# Tuning a nanobody against UPF0102 protein DMB42_05590

The site on DMB42_05590, a UPF0102 protein from Actinomycetes, poses a mixed chemical problem. A helix lies beside β-strands, and greasy side chains sit among charged ones. A binder has to cover the nonpolar surface without stranding polar groups away from water or a partner.

Target sequence: MAPKDELGKQGEDLAAIYLEAKGMTILERNWRCRRGEIDIIAVDGQILVVVEVKTRSSRSHGTALESVNRAKLARLRMLAAKWLSAQSRSFGAVRIDVIALERFAGNFALRHIRGAI

Starting nanobody: QVQLQESGGGLVQPGGSLRLSCAASGFKLSDHISNWVRQAPEKGLEWVSAIEGDDSDTYYKDSVKGRFTVSRDNAKNTLYLQMNSLKPEDAAQYYCAKFEEEDGWTLIYRGQGTQVTVSS

Co-folded model of the target and the binder:
């Protein structure tokens, strides 16, 4: 596995266990359709949470927490609607979260932004 | 500085039991949420259980609830995972992980892991 692919996989794995440790249930990982992809789909109580995971190898490249721009947010909302259309279950609300991970002394530092705008 | 050392893994038959330990140094387990996670081939990293630092509330993934028990001995600064009624799907490398909150960041540390093998 190439180093870039390994870093991204490690980041998504850590994001998933973090979300589970916070009491969320993971419904999908790396969900794709013709229109795009969602990194993680989870549920927090009755709230569907679409999670974008960003992983950087170093903090010296600026912040990995650069906000998801409005076009990306709109795309994630459209993708969430497409995923929902195939589900028999309903949810009380939909939220988009961002998880940023950066390398830290051989480990990872994680920041969870709930309800990205 | 922060160190986590897992032990207690081994080979066990289905239905058997194992007790995993995680010795911590460089910090107090009672100050942080502590987690057990596991990794099986082709399954990725999976969260298993957590124990709160302050009030010792415990949490479990549904697939292990009722079979696994997480606990902590503050005097020994050691985290435990009692695993009963083990199934082949529980076979994995098990890690303890520390989630440390720092100015809006969560720092994630883990040990080297201990292998659990379940076979008849």
């Amino acid at each position: 596995m190439a180093p870039k692919d390994e870093l991204g996989k490690q980041g998504e794995d850590l994001a998933a266990i973090y979300l589970e440790a916070k009491g969320m249930t993971i419904l999908e990982r790396n969900w794709r359709c013709r229109r795009g992809e969602i990194d993680i789909i989870a549920v927090d109580g009755q709230i569907l949470v679409v999670v974008e995971v960003k992983t950087r190898s170093s903090r010296s490249h600026g912040t990995a927490l650069e906000s998801v721009n409005r076009a990306k947010l709109a795309r994630l909302r459209m993708l969430a609607a497409k995923w929902l259309s195939a589900q028999s279950r309903s949810f009380g609300a939909v939220r988009i979260d961002v998880i940023a991970l950066e390398r830290f002394a051989g480990n990872f530092a994680l920041r969870h932004i709930r309800g990205a705008i | 500085q922060v160190q986590l050392q897992e032990s207690g893994g081994g080979l066990v038959q289905p239905g058997g039991s194992l007790r995993l330990s995680c010795a911590a140094s460089g910090f107090k387990l009672s100050d942080h949420i502590s987690n057990w996670v596991r990794q099986a081939p082709e399954k990725g990293l999976e969260w298993v259980s957590a124990i709160e630092g302050d009030d010792s509330d415990t949490y479990y993934k549904d697939s292990v609830k009722g079979r696994f028990t997480v606990s902590r001995d503050n005097a020994k600064n050691t985290l435990y995972l009692q695993m009963n009624s083990l199934k082949p799907e529980d076979a994995a490398q098990y890690y303890c992980a520390k989630f440390e909150e720092e100015d809006g960041w969560t720092l994630i540390y883990r040990g080297q892991g201990t292998q659990v093998t379940v076979s008849s």

All structures and outcomes here are computed predictions, and none is a laboratory measurement.

In the starting model, the binder's framework residues V37, L45 and W47 gather around I17 on the target helix. Binder K61 and E101 form salt bridges with target E20 and K22, respectively. The binder's CDR3 loop meets the helix through F99, then runs along a strand, where its T106 and I108 make backbone hydrogen bonds with target L110 and F108. Mutations always refer to the binder.

## Trial 1: Y109→Q

Y109→Q in CDR3 ranks worse than the starting design. The tyrosine lies against target F104 and N107, whereas glutamine keeps only N107, and binder L107 also loses target A109. An aromatic ring probably suits the neighboring phenylalanine better than a polar amide does.

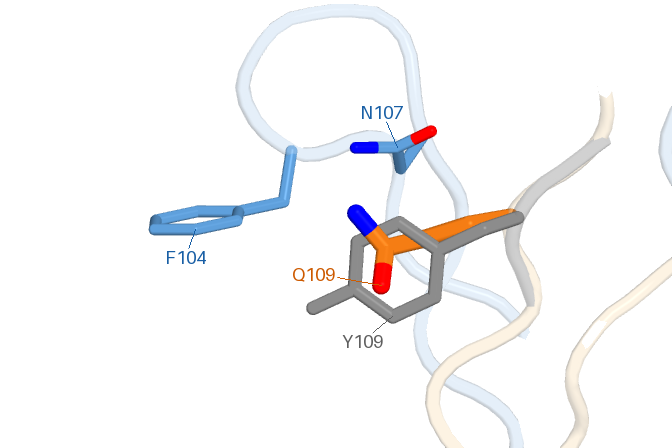
Y109→Q near target F104 and N107, with the old side chain in gray, the new one in orange and target residues in blue. These views use one predicted model apiece and draw its polar contacts as dashes; some don't hold up in repeat predictions, and the text doesn't count them.

## Trial 2: N35→W/F99→L

N35→W/F99→L is predicted to diminish binding. In CDR1, N35 only grazes target A21, while tryptophan reaches target I17, Y18 and A21. This is the patch that F99 covers and its leucine replacement leaves.

Despite new contacts with target A100 and N107, binder W47 loses its hold on target E20, and the salt bridge to target K22 disappears. Supplying the ring from another position may disturb the fit along the helix.

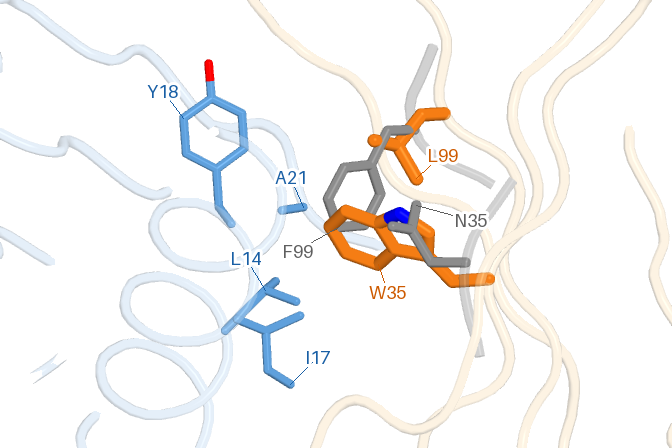
N35→W/F99→L with target L14, I17, Y18 and A21.

## Trial 3: N35→D/G104→A

The calculation disfavors N35→D/G104→A. Aspartate, like asparagine, just brushes target A21. Alanine in CDR3 makes firmer contact with target R111 than glycine does, but binder F99 loses target A21. The cost could come from a charge near nonpolar surface or from reduced loop freedom.

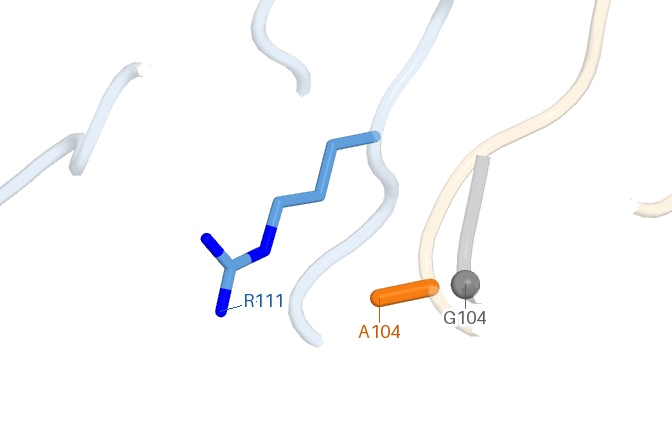
G104→A beside target R111.

## Trial 4: I108→T/Y109→D

I108→T/Y109→D ranks far worse. The original pair covers target L14, L110, F104 and N107. The mutant cannot be placed reliably on the target, so its contacts are unknown. Smaller, polar side chains plausibly make poor partners for this largely hydrophobic surface.

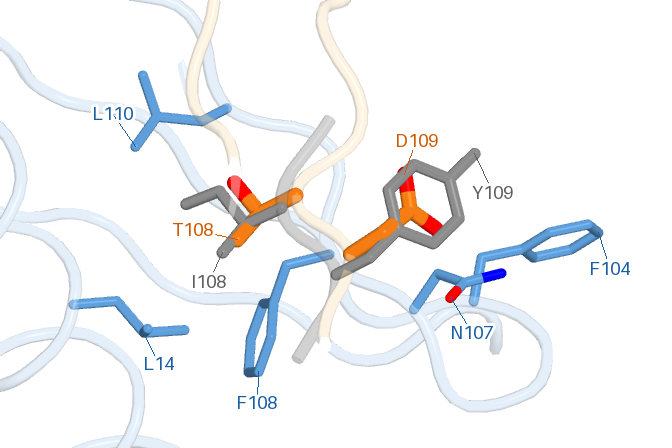
I108→T/Y109→D with target L14, F104, N107, F108 and L110.

## Trial 5: W105→L/L107→V

With W105→L/L107→V in CDR3, predicted binding is about the same, and the starting design stays. Leucine retains target A109 and R111 but gives up E102 and L110. Valine retains target F104 and loses A109. This stretch appears to tolerate somewhat smaller nonpolar side chains.

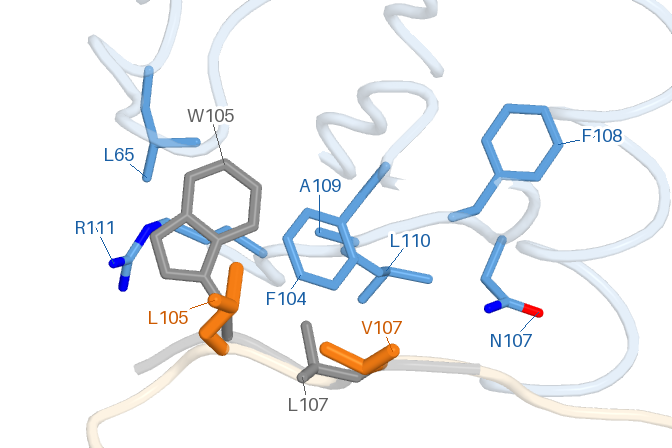
W105→L/L107→V with target residues including F104, A109, L110 and R111.

## Trial 6: I108→Q

I108→Q is predicted to destabilize the complex greatly. Isoleucine bridges target L14 on the helix and L110 on the strand, and with glutamine the model finds no dependable binding arrangement. This single mutation isolates position 108, where burying an amide between leucines is likely to be costly.

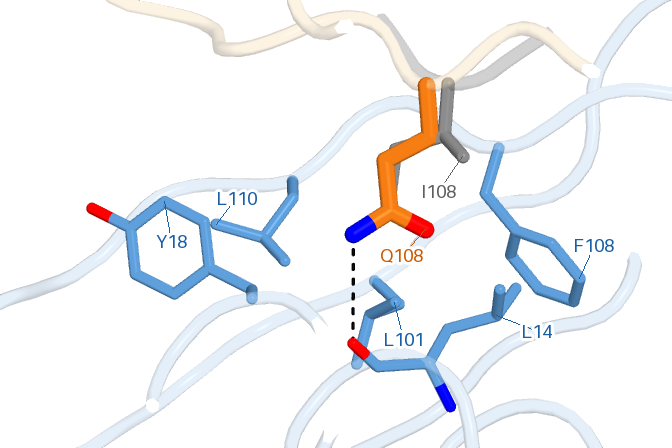
I108→Q among target L14, Y18, L101, F108 and L110.

## Trial 7: I33→M

I33→M in CDR1 is predicted to boost binding and gives the best design so far. Isoleucine has no consistent contact with the target, while methionine just reaches target A21. Its longer, flexible chain may fill space at the rim, though so light a contact is only a partial explanation.

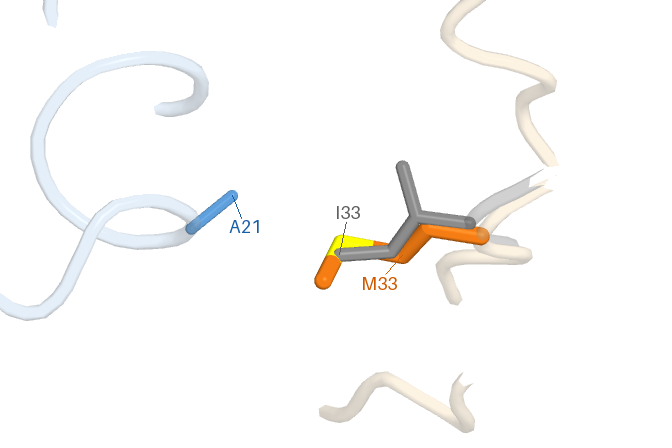
I33→M beside target A21.

## Trial 8: E101→V/Y109→M

E101→V/Y109→M ranks far worse than the design carrying M33. Valine gives up the salt bridge to target K22 and finds no lasting replacement, while methionine keeps the tyrosine's contact with target N107. The lost charge pair, the lost ring or both could be responsible.

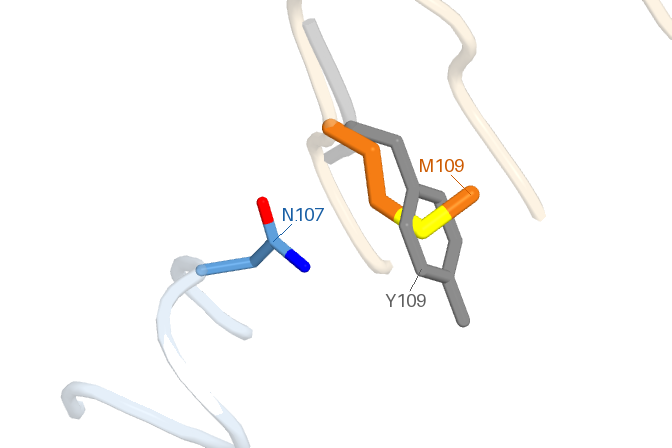
Y109→M beside target N107.

## Trial 9: W105→I/T106→L

W105→I/T106→L is strongly disfavored by the calculation. Beforehand, the tryptophan spreads across target E102, A109, L110 and R111, and the threonine meets target Y18 while pairing with the backbone of L110. The mutant's placement is too uncertain to read. Since leucine is tolerated at binder position 105 in trial 5, suspicion falls on position 106, although isoleucine's different branching could also matter.

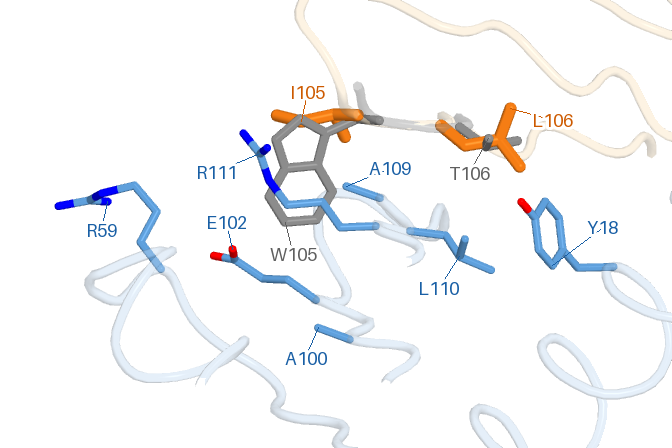
W105→I/T106→L with target residues including Y18, E102, A109, L110 and R111.

## Trial 10: H32→G/D103→G

H32→G/D103→G leaves the ranking essentially unchanged and is not kept. Position 32 in CDR1 makes no persistent contact with either side chain, and position 103 in CDR3 only skims target R111 before and after. The aspartate seems to gain little from the nearby positive charge.

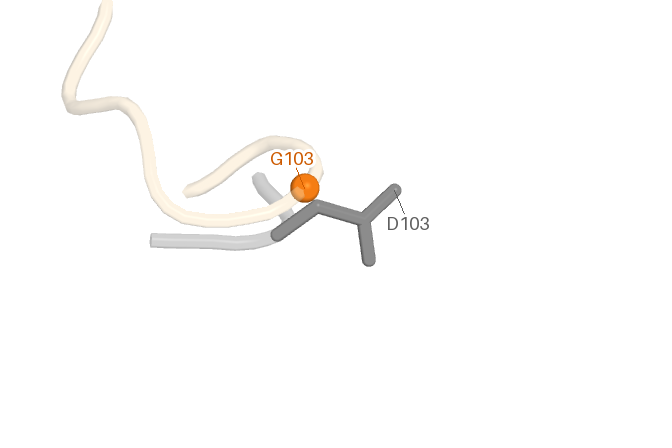
D103→G, with no target residue close enough to be drawn.

## Trial 11: T58→L/L107→N

The T58→L/L107→N variant is predicted to bind more tightly, so both mutations join M33. Position 58 in CDR2 stays off the target. Asparagine at 107 keeps the leucine's contact with target F104 but loses A109, and binder F99 loses target I17. These contacts do not explain the gain, and neither mutation can take the credit alone.

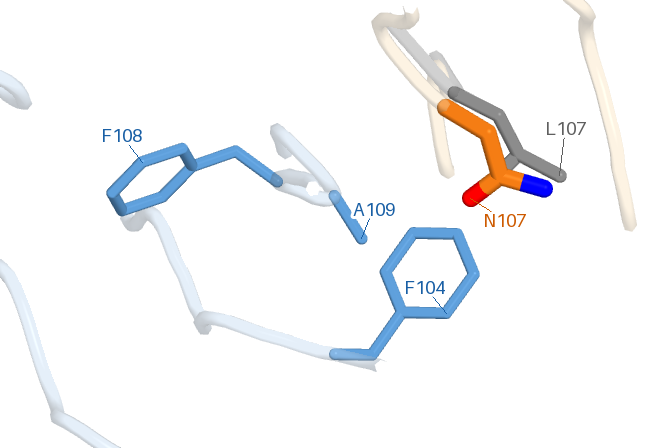
L107→N with target F104, F108 and A109.

## Trial 12: H32→G/S56→G

H32→G/S56→G is favored by the calculation and is added to the best design so far. Neither position, in CDR1 and CDR2 respectively, engages the target before or after, and binder Y109 loses an intermittent contact with target F104.

Glycine might relax the loops, but the contacts offer no explanation. H32→G also appears in the neutral trial 10, with a different partner and background, so that comparison does not isolate S56→G.

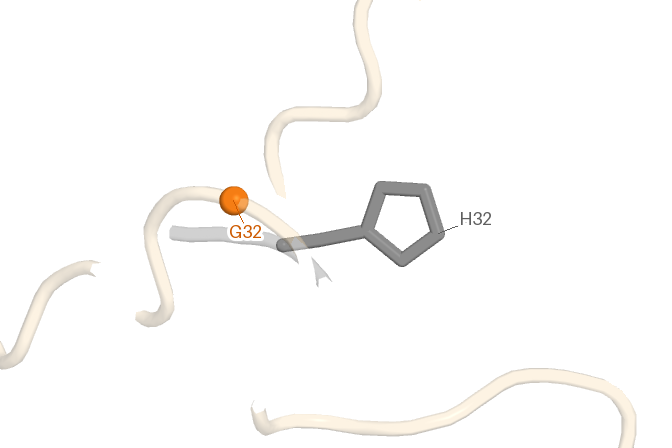
H32→G, with no target residue near enough to be shown.

## Trial 13: L58→T/G104→P

L58→T/G104→P ranks about level with the best design so far and is not carried forward. The restored threonine remains away from the interface. Proline rests against target R111, which glycine only brushes, and binder E101 regains a salt bridge to target K22 that has lapsed in the current design. Added contacts need not improve a prediction.

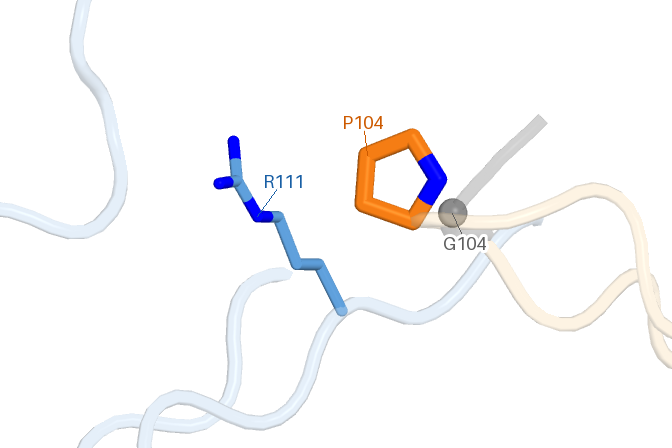
G104→P beside target R111.

## Trial 14: T106→I

T106→I is predicted to destabilize the complex. Isoleucine preserves the contact with target Y18 and the backbone hydrogen bond to target L110. It also adds packing against that leucine, while binder F99 regains target I17. The contacts do not account for the loss, which may reflect extra bulk or the missing hydroxyl.

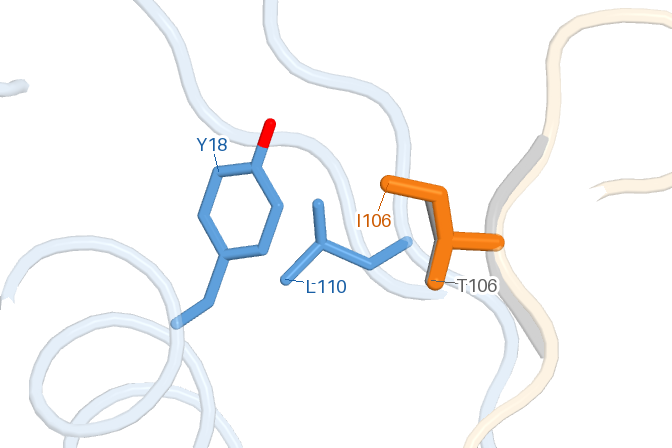
T106→I with target Y18 and L110.

## Trial 15: I108→Q

I108→Q, now made in the current background, ranks worse. This time the mutant's contacts can be read: glutamine keeps target L14 and the backbone hydrogen bond to target F108, but loses target L110. The penalty is smaller than in trial 6, yet again suggests that the space between these leucines prefers a hydrocarbon.

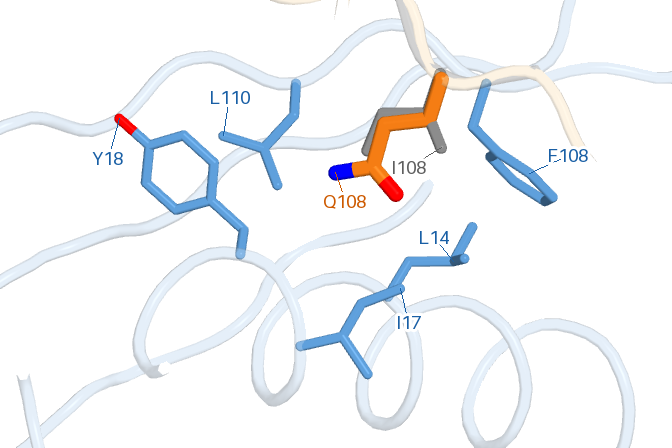
I108→Q among target L14, I17, Y18, F108 and L110.

## Trial 16: I108→T/Y109→R

With I108→T/Y109→R, the nanobody is predicted to bind more weakly. Threonine keeps target L14 and adds a hydrogen bond to the backbone of target F108, but loses target L110. Arginine only grazes the tyrosine's partner, target N107, and binder F99 loses target A21. The new hydrogen bond apparently cannot repay the lost packing.

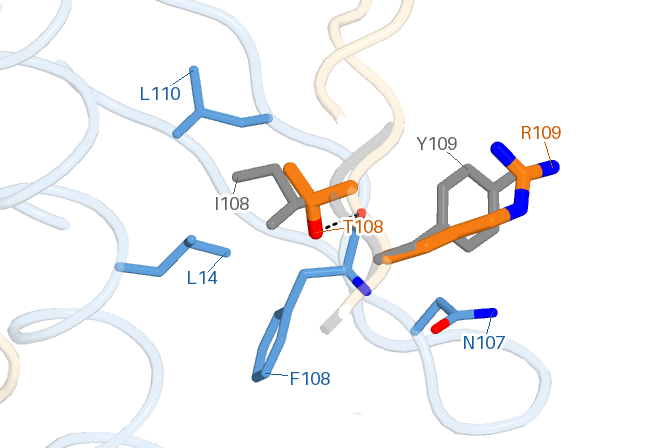
I108→T/Y109→R with target L14, N107, F108 and L110.

## Trial 17: T106→V

T106→V is predicted to diminish binding. Valine keeps the backbone bond to target L110 but loses target Y18, although contacts with target I17 and K22 return elsewhere. Valine is close to threonine in shape, with a methyl in place of the hydroxyl. Together with the isoleucine result, this suggests that the hydroxyl matters, though no specific partner for it is evident.

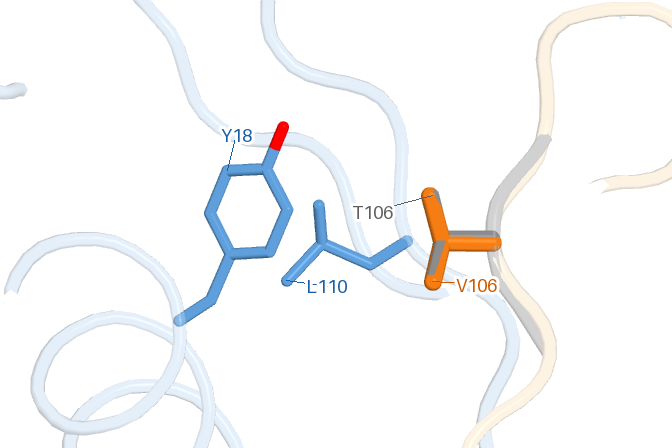
T106→V with target Y18 and L110.

## The resulting design

The best design overall comes from trial 12 and carries H32→G/I33→M/S56→G/T58→L/L107→N. It ranks far better than the start, and its interface is predicted with confidence, with binder M33 now settled against target A21.

Final sequence: QVQLQESGGGLVQPGGSLRLSCAASGFKLSDGMSNWVRQAPEKGLEWVSAIEGDDGDLYYKDSVKGRFTVSRDNAKNTLYLQMNSLKPEDAAQYYCAKFEEEDGWTNIYRGQGTQVTVSS

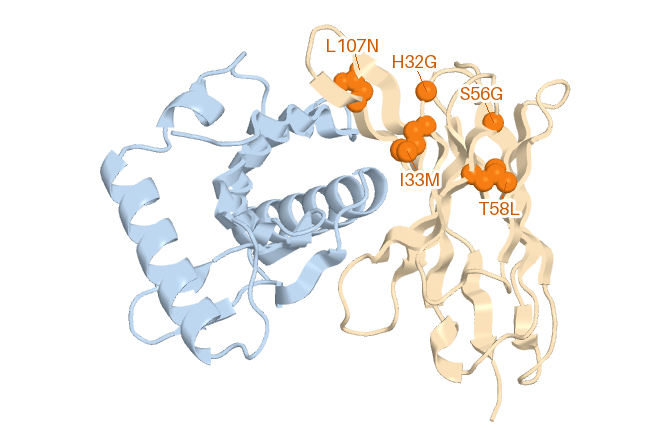
The final complex, with the target in pale blue, the binder in pale orange and side chains that differ from the start as orange spheres.

## What this target wants from a binder

Along the target strand, the predictions favor a CDR3 that pairs its backbone with target F108 and L110. The clearest side-chain preferences are binder I108, a hydrophobic bridge between target L14 and L110, and binder T106, small and hydroxyl-bearing beside target Y18. Tyrosine is preferred to glutamine at binder position 109. Binder W105 covers the strand broadly, although positions 105 and 107 allow some variation.

On the helix, the favored design surrounds target I17 with nonpolar V37, L45 and W47 and pairs K61 with target E20, though no trial varies these framework residues. Binder F99 supplies a ring against target Y18 and A21, and methionine is favored over isoleucine at binder position 33.

The predictions argue against polar replacements at binder position 108, purely aliphatic ones at 106, and moving the aromatic ring from 99 to 35. They also favor some combinations that add no contact at all, so extra contacts alone are a poor reason to keep a mutation.